The target is a bacterial RidA, an enamine deaminase. Its binding site consists of one face of a helix and the loops around it, and the binder is a helical miniprotein of 73 residues. All structures and binding outcomes described here come from prediction, and none has been measured.

Target sequence: MPRQHINPDTLMKMSSYSQVVVASGSRTVYVAGQGAFDSEMRLIGAGDYYAQTVKALQNLATALEAAGAQLSDVVSSVMYVKDLNPAVLEQFSRAVSEALDGKPFPPNASTMVGVQALGFPDMLVEISAVAVID

Starting binder sequence: SKSVKELAKEMSELVDRLDKKNKAGPPDESITWVVAYMKGVLNGKLKDSEEDKKFLRDMIEVAKMMLKKYFGE

Predicted starting complex, target first:
């Protein structure tokens, strides 16, 4: 079933996300927020927004694959970024662009929000997602 | 048709122009944030795929629209 991306003319338009995604499939996959942790709970890339975003996206892809989904199946996502500002946004967007290497992660119905802190010391980014598959 | 490399070069030139014009007077914060995002994309890793080409073409159009809207270009 093809996804429908809808960007009404009366809403702002940016190429980085879709205003609306309509998806149809037999299974809905909810992925918990992913940080830049390895399997032994070690933080990868302390103090480094670029490195933490790459690792968080890799972990998101791993979580999706466990459910038989891919990044291209994501219909909605939330990106939590500590102390979001233009310099941080540049590092985050660079990491997202690089994390597309080898796997498509097309625009989806996404939110990016700056936060004062996340749930672990030195955690800079957290990414949650919802996917739809058959 | 243009490659991802050619599209990235075109986008880079537009972003640099937008950034320079924005900094020549009191900067508009909307432009500051959009420039930061676009620079991040340009400094990342893009594949020569139709999906990445479409993404870059869309961003080029946004940069052109902002140059026209804010600076009369």
């Amino acid at each position: 079933m093809p996804r429908q991306h809808i960007n009404p003319d009366t809403l702002m338009k940016m190429s980085s996300y879709s205003q609306v995604v309509v998806a149809s499939g037999s299974r809905t996959v909810y992925v918990a927020g992913q940080g830049a942790f390895d399997s032994e709970m070690r933080l990868i890339g302390a103090g480094d927004y670029y490195a933490q975003t790459v690792k968080a996206l890799q972990n998101l892809a791993t979580a999706l694959e466990a459910a038989g989904a891919q990044l291209s199946d994501v219909v909605s996502s939330v990106m939590y970024v500590k102390d979001l500002n233009p310099a941080v946004l540049e590092q985050f967007s660079r990491a997202v662009s690089e994390a597309l290497d080898g796997k498509p992660f097309p625009p989806n119905a996404s939110t990016m929000v700056g936060v004062q802190a996340l749930g672990f010391p030195d955690m800079l980014v957290e990414i949650s997602a919802v996917a739809v598959i058959d | 048709s243009k490659s991802v490399k050619e599209l990235a070069k075109e986008m880079s030139e537009l972003v640099d122009r937008l950034d320079k014009k924005n900094k020549a007077g009191p900067p508009d914060e909307s432009i500051t944030w959009v420039v930061a995002y676009m620079k991040g994309v340009l400094n990342g890793k893009l594949k020569d795929s139709e999906e990445d080409k479409k993404f870059l073409r869309d961003m080029i159009e946004v940069a052109k629209m902002m140059l026209k809207k804010y600076f009369g270009e």

At the start, the binder's second helix lies along the target from Leu84 to Ser97, the following loop reaches target Glu98, Asp101 and Gly102, and the third helix meets target Ser15 and Ser16. Every replacement is made in the parent, the best binder so far, and is carried forward only if the variant outranks it.

## Round 1

Isoleucine is put in place of Val41, glycine in place of Asn43 and valine in place of Lys69. Val41 has a backbone hydrogen bond with target Ser97, Asn43 rests against target Arg94, and Lys69 makes no lasting contact. Together, the changes seem to do nothing to predicted affinity. Ile41 meets target Ser93, Gly43 only grazes target Arg94 and Glu98, and binder Tyr37 and Met59 reach target Met14, so gains may offset losses.

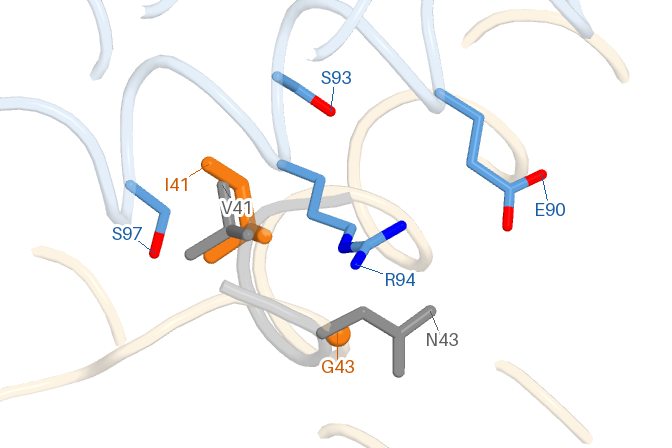
Isoleucine in place of Val41 and glycine in place of Asn43, with old side chains gray, new ones orange, and target Glu90, Ser93, Arg94 and Ser97 blue. The close-ups each come from a single predicted structure, whose polar contacts are dashed; a bond that most other predictions lack is treated as absent in the text.

## Round 2

Isoleucine goes in place of Val62, a third-helix residue without persistent target contact. It would seem that this leaves predicted affinity where it was. Ile62 reaches target Met14 and Ser15, but one extra carbon apparently adds little.

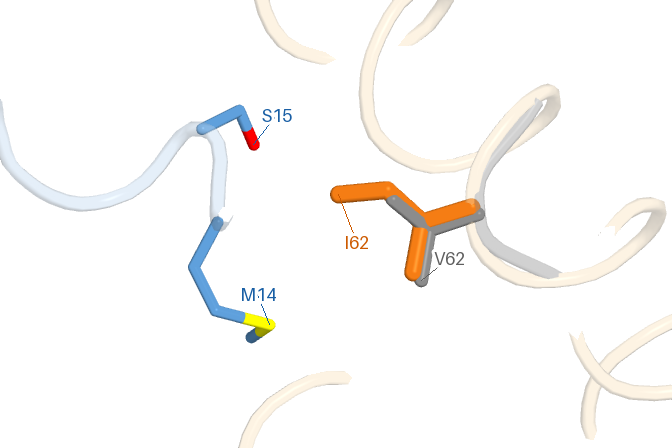
Isoleucine in place of Val62, with target Met14 and Ser15.

## Round 3

Leucine stands in place of Lys45, which lies against target Glu98 and Asp101 from the binder's loop. Predicted affinity is greatly diminished versus the parent. No reliable bound arrangement emerges, plausibly because this acidic patch suits a positive side chain better than a hydrocarbon.

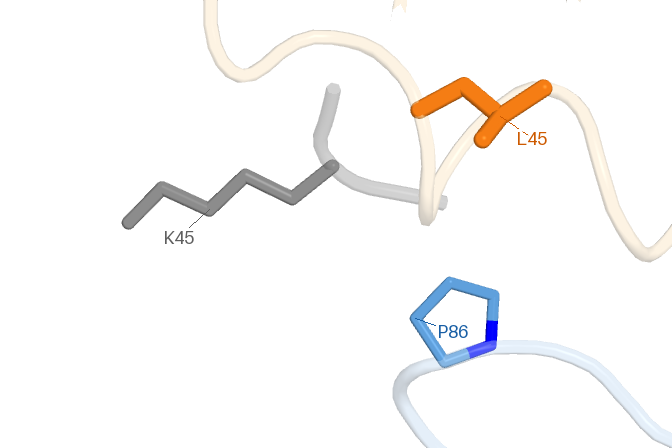
Leucine in place of Lys45, with target Pro86 and the parent overlaid on the variant's pose.

## Round 4

Leucine is put in place of Val34, a second-helix residue with no consistent target contact. The change seems to hurt predicted binding severely. The binder cannot be placed with confidence. Contacts do not explain this, although the larger side chain might disturb the binder's own packing.

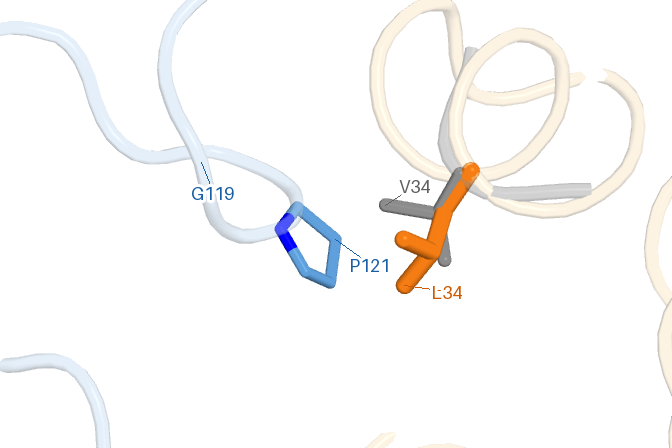
Leucine in place of Val34, with target Gly119 and Pro121 and the parent overlaid on the variant's pose.

## Round 5

Asparagine goes in place of Tyr37, which touches target Ser16, Leu89 and Ser93 from the second helix and shares a backbone hydrogen bond with that last serine. It would seem that this leaves computed affinity lower. The binding mode becomes uncertain, perhaps because a short polar amide is a poor cover for target Leu89.

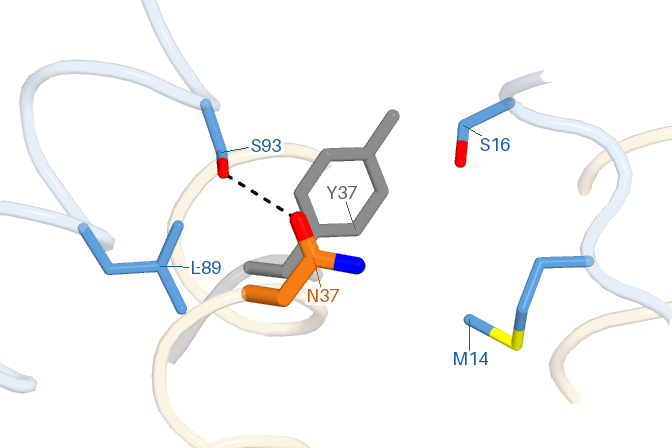
Asparagine in place of Tyr37, with target Met14, Ser16, Leu89 and Ser93.

## Round 6

Isoleucine stands in place of Phe55, which leans on target Ser15 and Ser16 from the third helix. Predicted affinity is retained from the parent. Ile55 only brushes target Ser15, while binder Tyr37 gains contact with target Met14 and a hydrogen bond to target Ser16, possibly compensating for the lost ring.

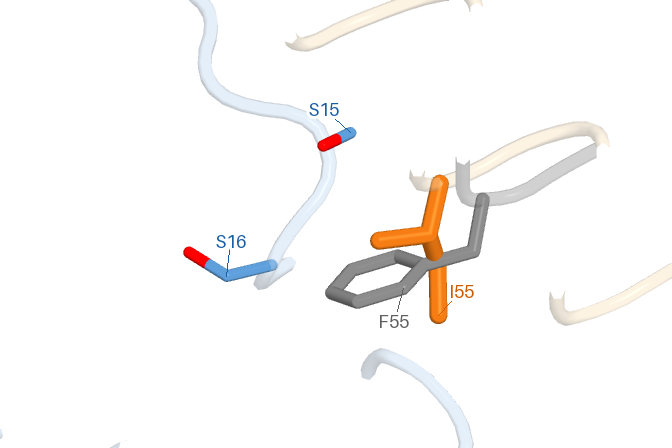
Isoleucine in place of Phe55, with target Ser15 and Ser16.

## Round 7

Asparagine is put in place of Ser30 in the second helix, with methionine in place of Asp52 and isoleucine in place of Val62 in the third. Asp52 grazes target Leu100, and the other two have no regular target partner. The combination seems to help predicted binding greatly, and this variant becomes the parent.

Met52 settles against target Pro104 and Ile62 against target Met14, while Asn30 remains unengaged. In the binder's loop, Lys45 gains a backbone hydrogen bond with target Glu98, Lys47 bonds to the backbone of target Asp101, and Ser49 meets target Lys103. Binder Asn43 loses target Arg94. Exchanging a carboxylate for a flexible nonpolar chain beside a proline is a plausible cause, since Ile62 alone is neutral, but no variant isolates Met52.

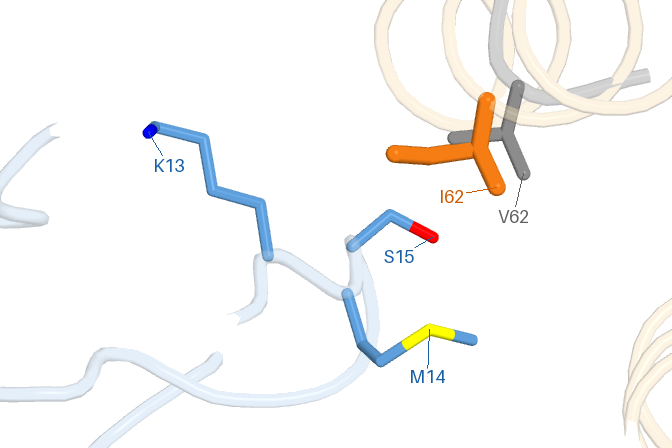
Isoleucine in place of Val62, with target Lys13, Met14 and Ser15.

## Round 8

Aspartate goes in place of Gly44, a loop residue in glancing contact with target Arg94, Ser97 and Glu98. It would seem that this leaves predicted affinity far lower. No dependable complex is obtained. The carboxylate may be repelled by target Glu98 or be too bulky for the gap.

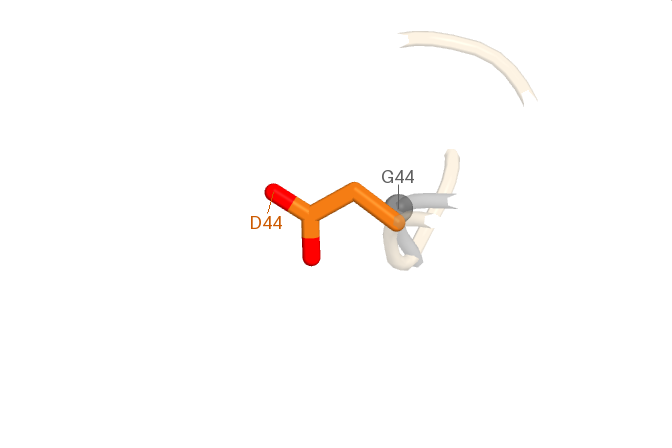
Aspartate in place of Gly44, with the parent overlaid on the variant's pose and no target residue near enough to draw.

## Round 9

Methionine stands in place of Ala36, which sits against target Pro86 from the second helix. Computed affinity is sharply diminished versus the parent. The binder's position is unresolved, and a likely reason is that the long side chain prevents the helix from approaching closely.

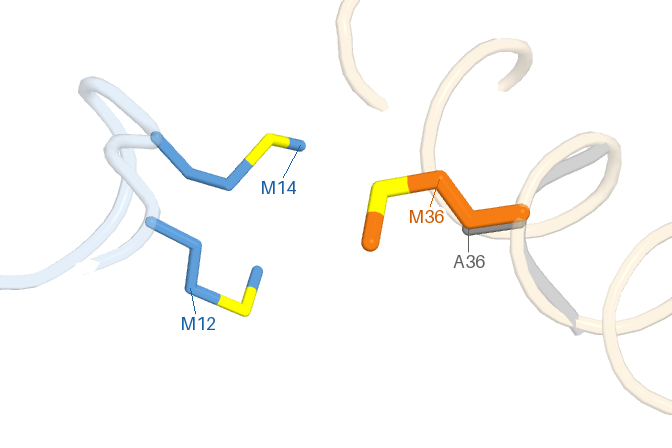
Methionine in place of Ala36, with target Met12 and Met14 and the parent overlaid on the variant's pose.

## Round 10

Phenylalanine is put in place of Tyr37, which covers target Ser16, Leu89 and Ser93. The change seems to do nothing to modelled affinity. Phe37 keeps those contacts and the backbone hydrogen bond with target Ser93, suggesting that the hydroxyl is dispensable.

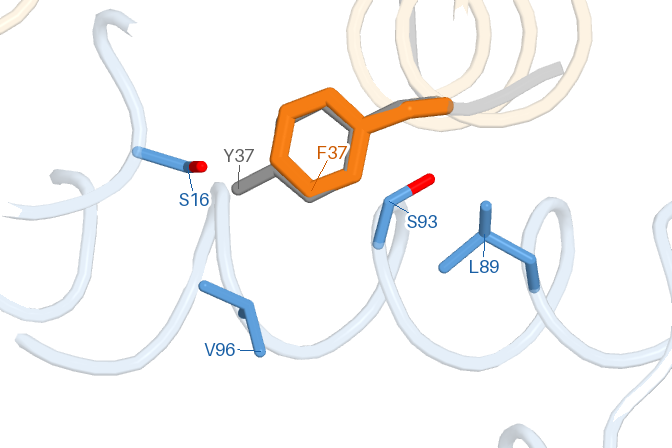
Phenylalanine in place of Tyr37, with target Ser16, Leu89, Ser93 and Val96.

## Round 11

Alanine goes in place of Gly44, which skims target Arg94, Ser97 and Glu98. It would seem that predicted affinity stays about where it was. Ala44 fits against target Arg94 and Glu98, but binder Lys47 loses its hydrogen bond to the backbone of target Asp101, and the effects may cancel.

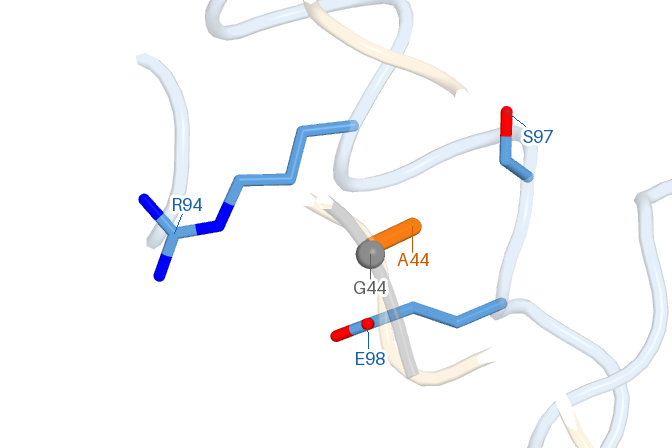
Alanine in place of Gly44, with target Arg94, Ser97 and Glu98.

## Round 12

Leucine stands in place of Phe55, which in this parent rests on target Pro104 and Pro107. Modelled affinity is retained. Leu55 touches target Ser15 and Pro104, so an aliphatic side chain appears able to substitute for the ring.

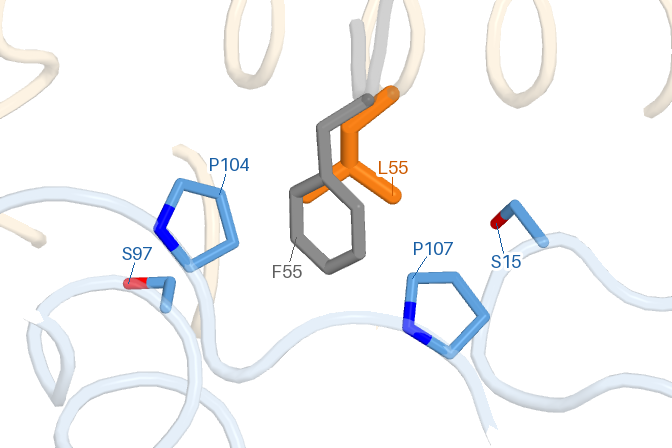
Leucine in place of Phe55, with target Ser15, Ser97, Pro104 and Pro107.

## Round 13

Valine is put in place of Tyr37, removing the ring that lies over target Ser16, Leu89 and Ser93. The change seems to make little difference to predicted binding. Val37 contacts target Met14 and Leu89, and binder Ala36 also reaches that leucine. Taken with the asparagine and phenylalanine variants, this suggests that nonpolar character matters more here than size.

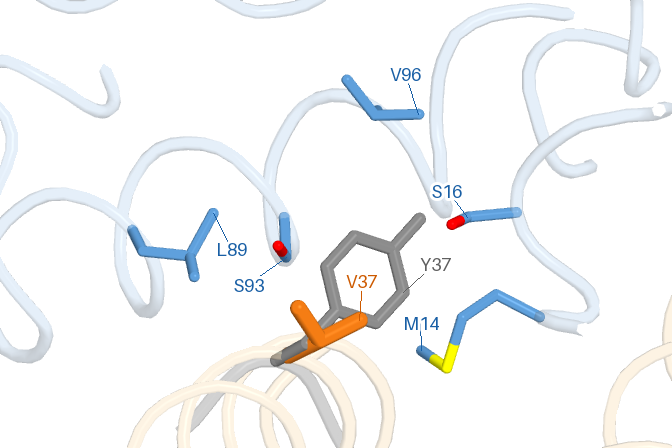
Valine in place of Tyr37, with target Met14, Ser16, Leu89, Ser93 and Val96.

## Round 14

Methionine goes in place of Trp33, asparagine in place of Gly40 and tyrosine in place of Met59. In the second helix, Trp33 covers target Leu84, Asn85, Pro86 and Leu89, and Gly40 lightly touches target Glu90, Ser93, Arg94 and Ser97. In the third, Met59 grazes target Ser15. It would seem that the set leaves predicted affinity far lower. No trustworthy pose results. Loss of the broad indole surface or crowding at position 40 or 59 could be responsible, but these cannot be separated.

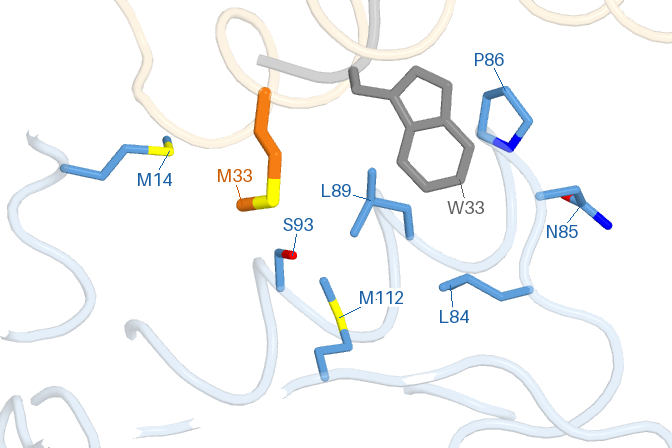
Methionine in place of Trp33, with target Met14, Leu84, Asn85, Pro86, Leu89, Ser93 and Met112.

## Round 15

Asparagine stands in place of Met59, which has only marginal contact with target Ser15. Predicted affinity is improved over the parent, and the replacement is carried forward. Asn59 forms a hydrogen bond with target Ser15, whose hydroxyl probably pairs better with a compact amide than with a thioether. Binder Asn43 also regains target Arg94, while target Gly102 gains contact with binder Lys45 and a backbone-to-backbone hydrogen bond with binder Lys47.

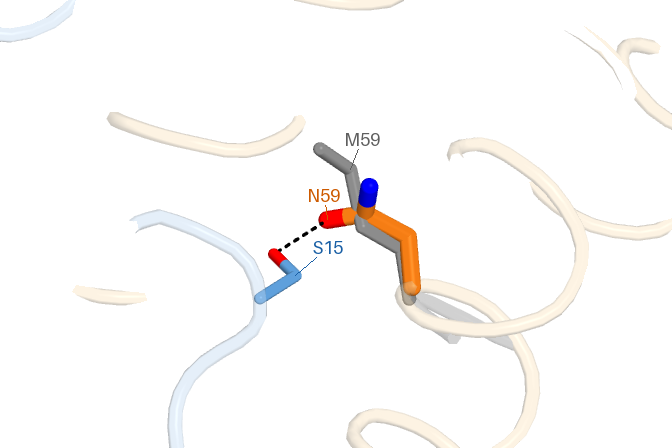
Asparagine in place of Met59, with target Ser15.

## Round 16

Serine is put in place of Ala36, glutamate in place of Lys45 and isoleucine in place of Phe55. Ala36 touches target Pro86, Lys45 engages target Glu98 and Gly102, and Phe55 spans target Ser15, Pro104 and Pro107. The changes seem to hurt predicted binding.

Ser36 adds a hydrogen bond to the backbone of target Pro86. Glu45 keeps the backbone bond with target Glu98 but brings a like charge close to it, and Ile55 retains only target Pro104. Among other shifts, binder Lys47 loses its backbone pairing with target Gly102. Charge repulsion is a reasonable explanation, although Glu45 is not tested alone.

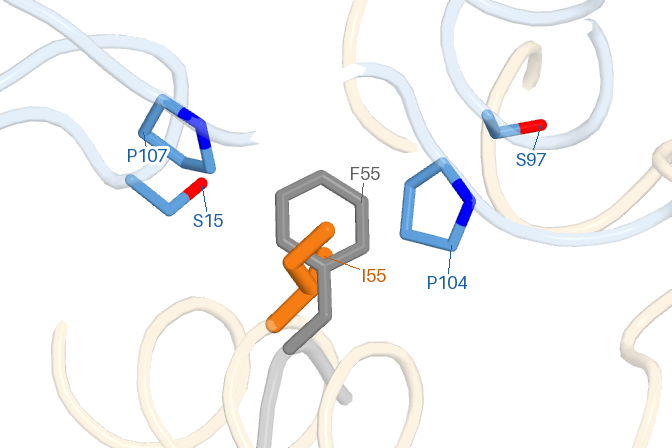
Isoleucine in place of Phe55, with target Ser15, Ser97, Pro104 and Pro107.

## Round 17

Glutamine goes in place of Ser49, a loop residue resting against target Lys103. It would seem that this leaves computed affinity lower. Gln49 keeps the contact and adds a hydrogen bond to the same lysine, so the contacts do not account for the decline. Ordering a longer side chain may cost more than the bond returns.

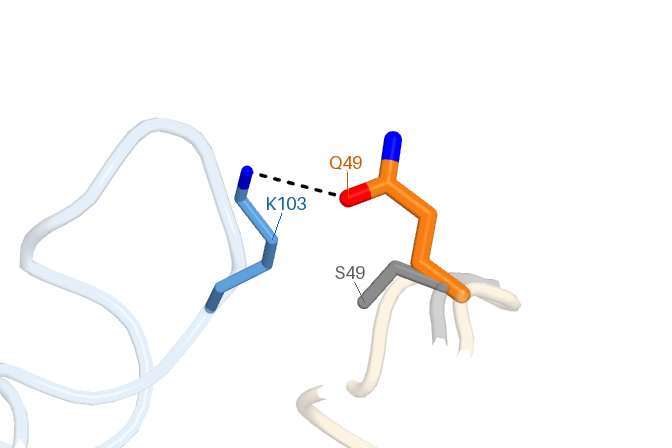
Glutamine in place of Ser49, with target Lys103.

## Round 18

Alanine again stands in place of Gly44, now in a parent carrying Asn59, where the glycine still only skims target Arg94, Ser97 and Glu98. Predicted affinity is improved, and the variant becomes the parent. Ala44 nestles against all three residues, and binder Val41 gains a backbone hydrogen bond with target Ser93. The methyl group probably fills a small gap. Since it is neutral in round 11, its benefit may depend on how the loop sits once Asn59 is present.

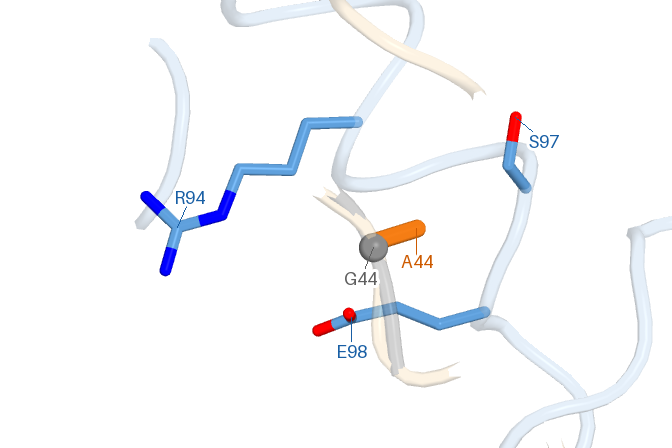
Alanine in place of Gly44, with target Arg94, Ser97 and Glu98.

## Round 19

Tyrosine is put in place of Trp33, which lies across target Leu84, Asn85, Pro86 and Leu89. The change seems to do nothing appreciable to predicted affinity. Tyr33 gives up target Leu84 but keeps the others, suggesting that a smaller aromatic ring suffices.

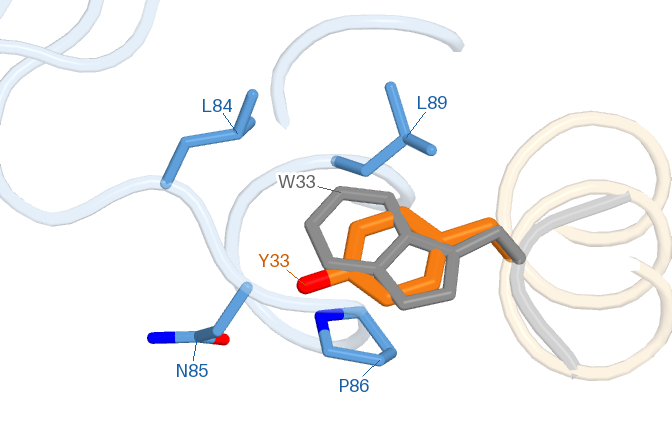
Tyrosine in place of Trp33, with target Leu84, Asn85, Pro86 and Leu89.

## Final design and target preferences

The best design is the round 18 variant, which differs from the start by Asn30, Ala44, Met52, Asn59 and Ile62. It is predicted to bind far better than the starting design, and its interface is modelled with confidence.

Final binder sequence: SKSVKELAKEMSELVDRLDKKNKAGPPDENITWVVAYMKGVLNAKLKDSEEMKKFLRDNIEIAKMMLKKYFGE

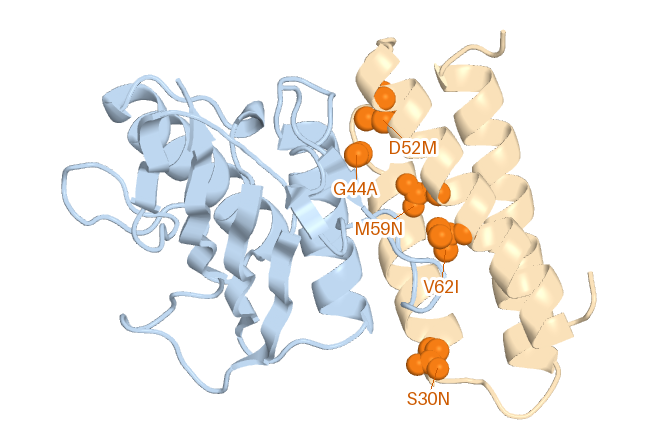
The whole final complex, with the target pale blue, the binder pale orange and side chains that differ from the start as orange spheres.

Along the binder's second helix, the predictions favor nonpolar cover for target Pro86 and Leu89. Tryptophan or tyrosine serves at position 33, and tyrosine, phenylalanine or valine at 37, where asparagine fares worse. Val34 and Ala36 are best left at their present size. Keeping Gly40 is also prudent, although it is altered only in combination.

In the binder's loop, the predictions favor a small uncharged residue at 44, preferably alanine alongside Asn59, together with lysine at 45 and serine over glutamine at 49. Acidic side chains near target Glu98 are best avoided, as is leucine at 45. The final model also has salt bridges from binder Lys47 to target Asp101 and from binder Glu51 to target Lys103, though neither position is varied.

On the third helix, the predictions favor asparagine at 59 as a hydrogen-bond partner for target Ser15, flanked by nonpolar residues. Met52 and Ile62, supported as part of a joint change, cover target Pro104 and Met14 respectively, while position 55 accepts phenylalanine or leucine against the same proline.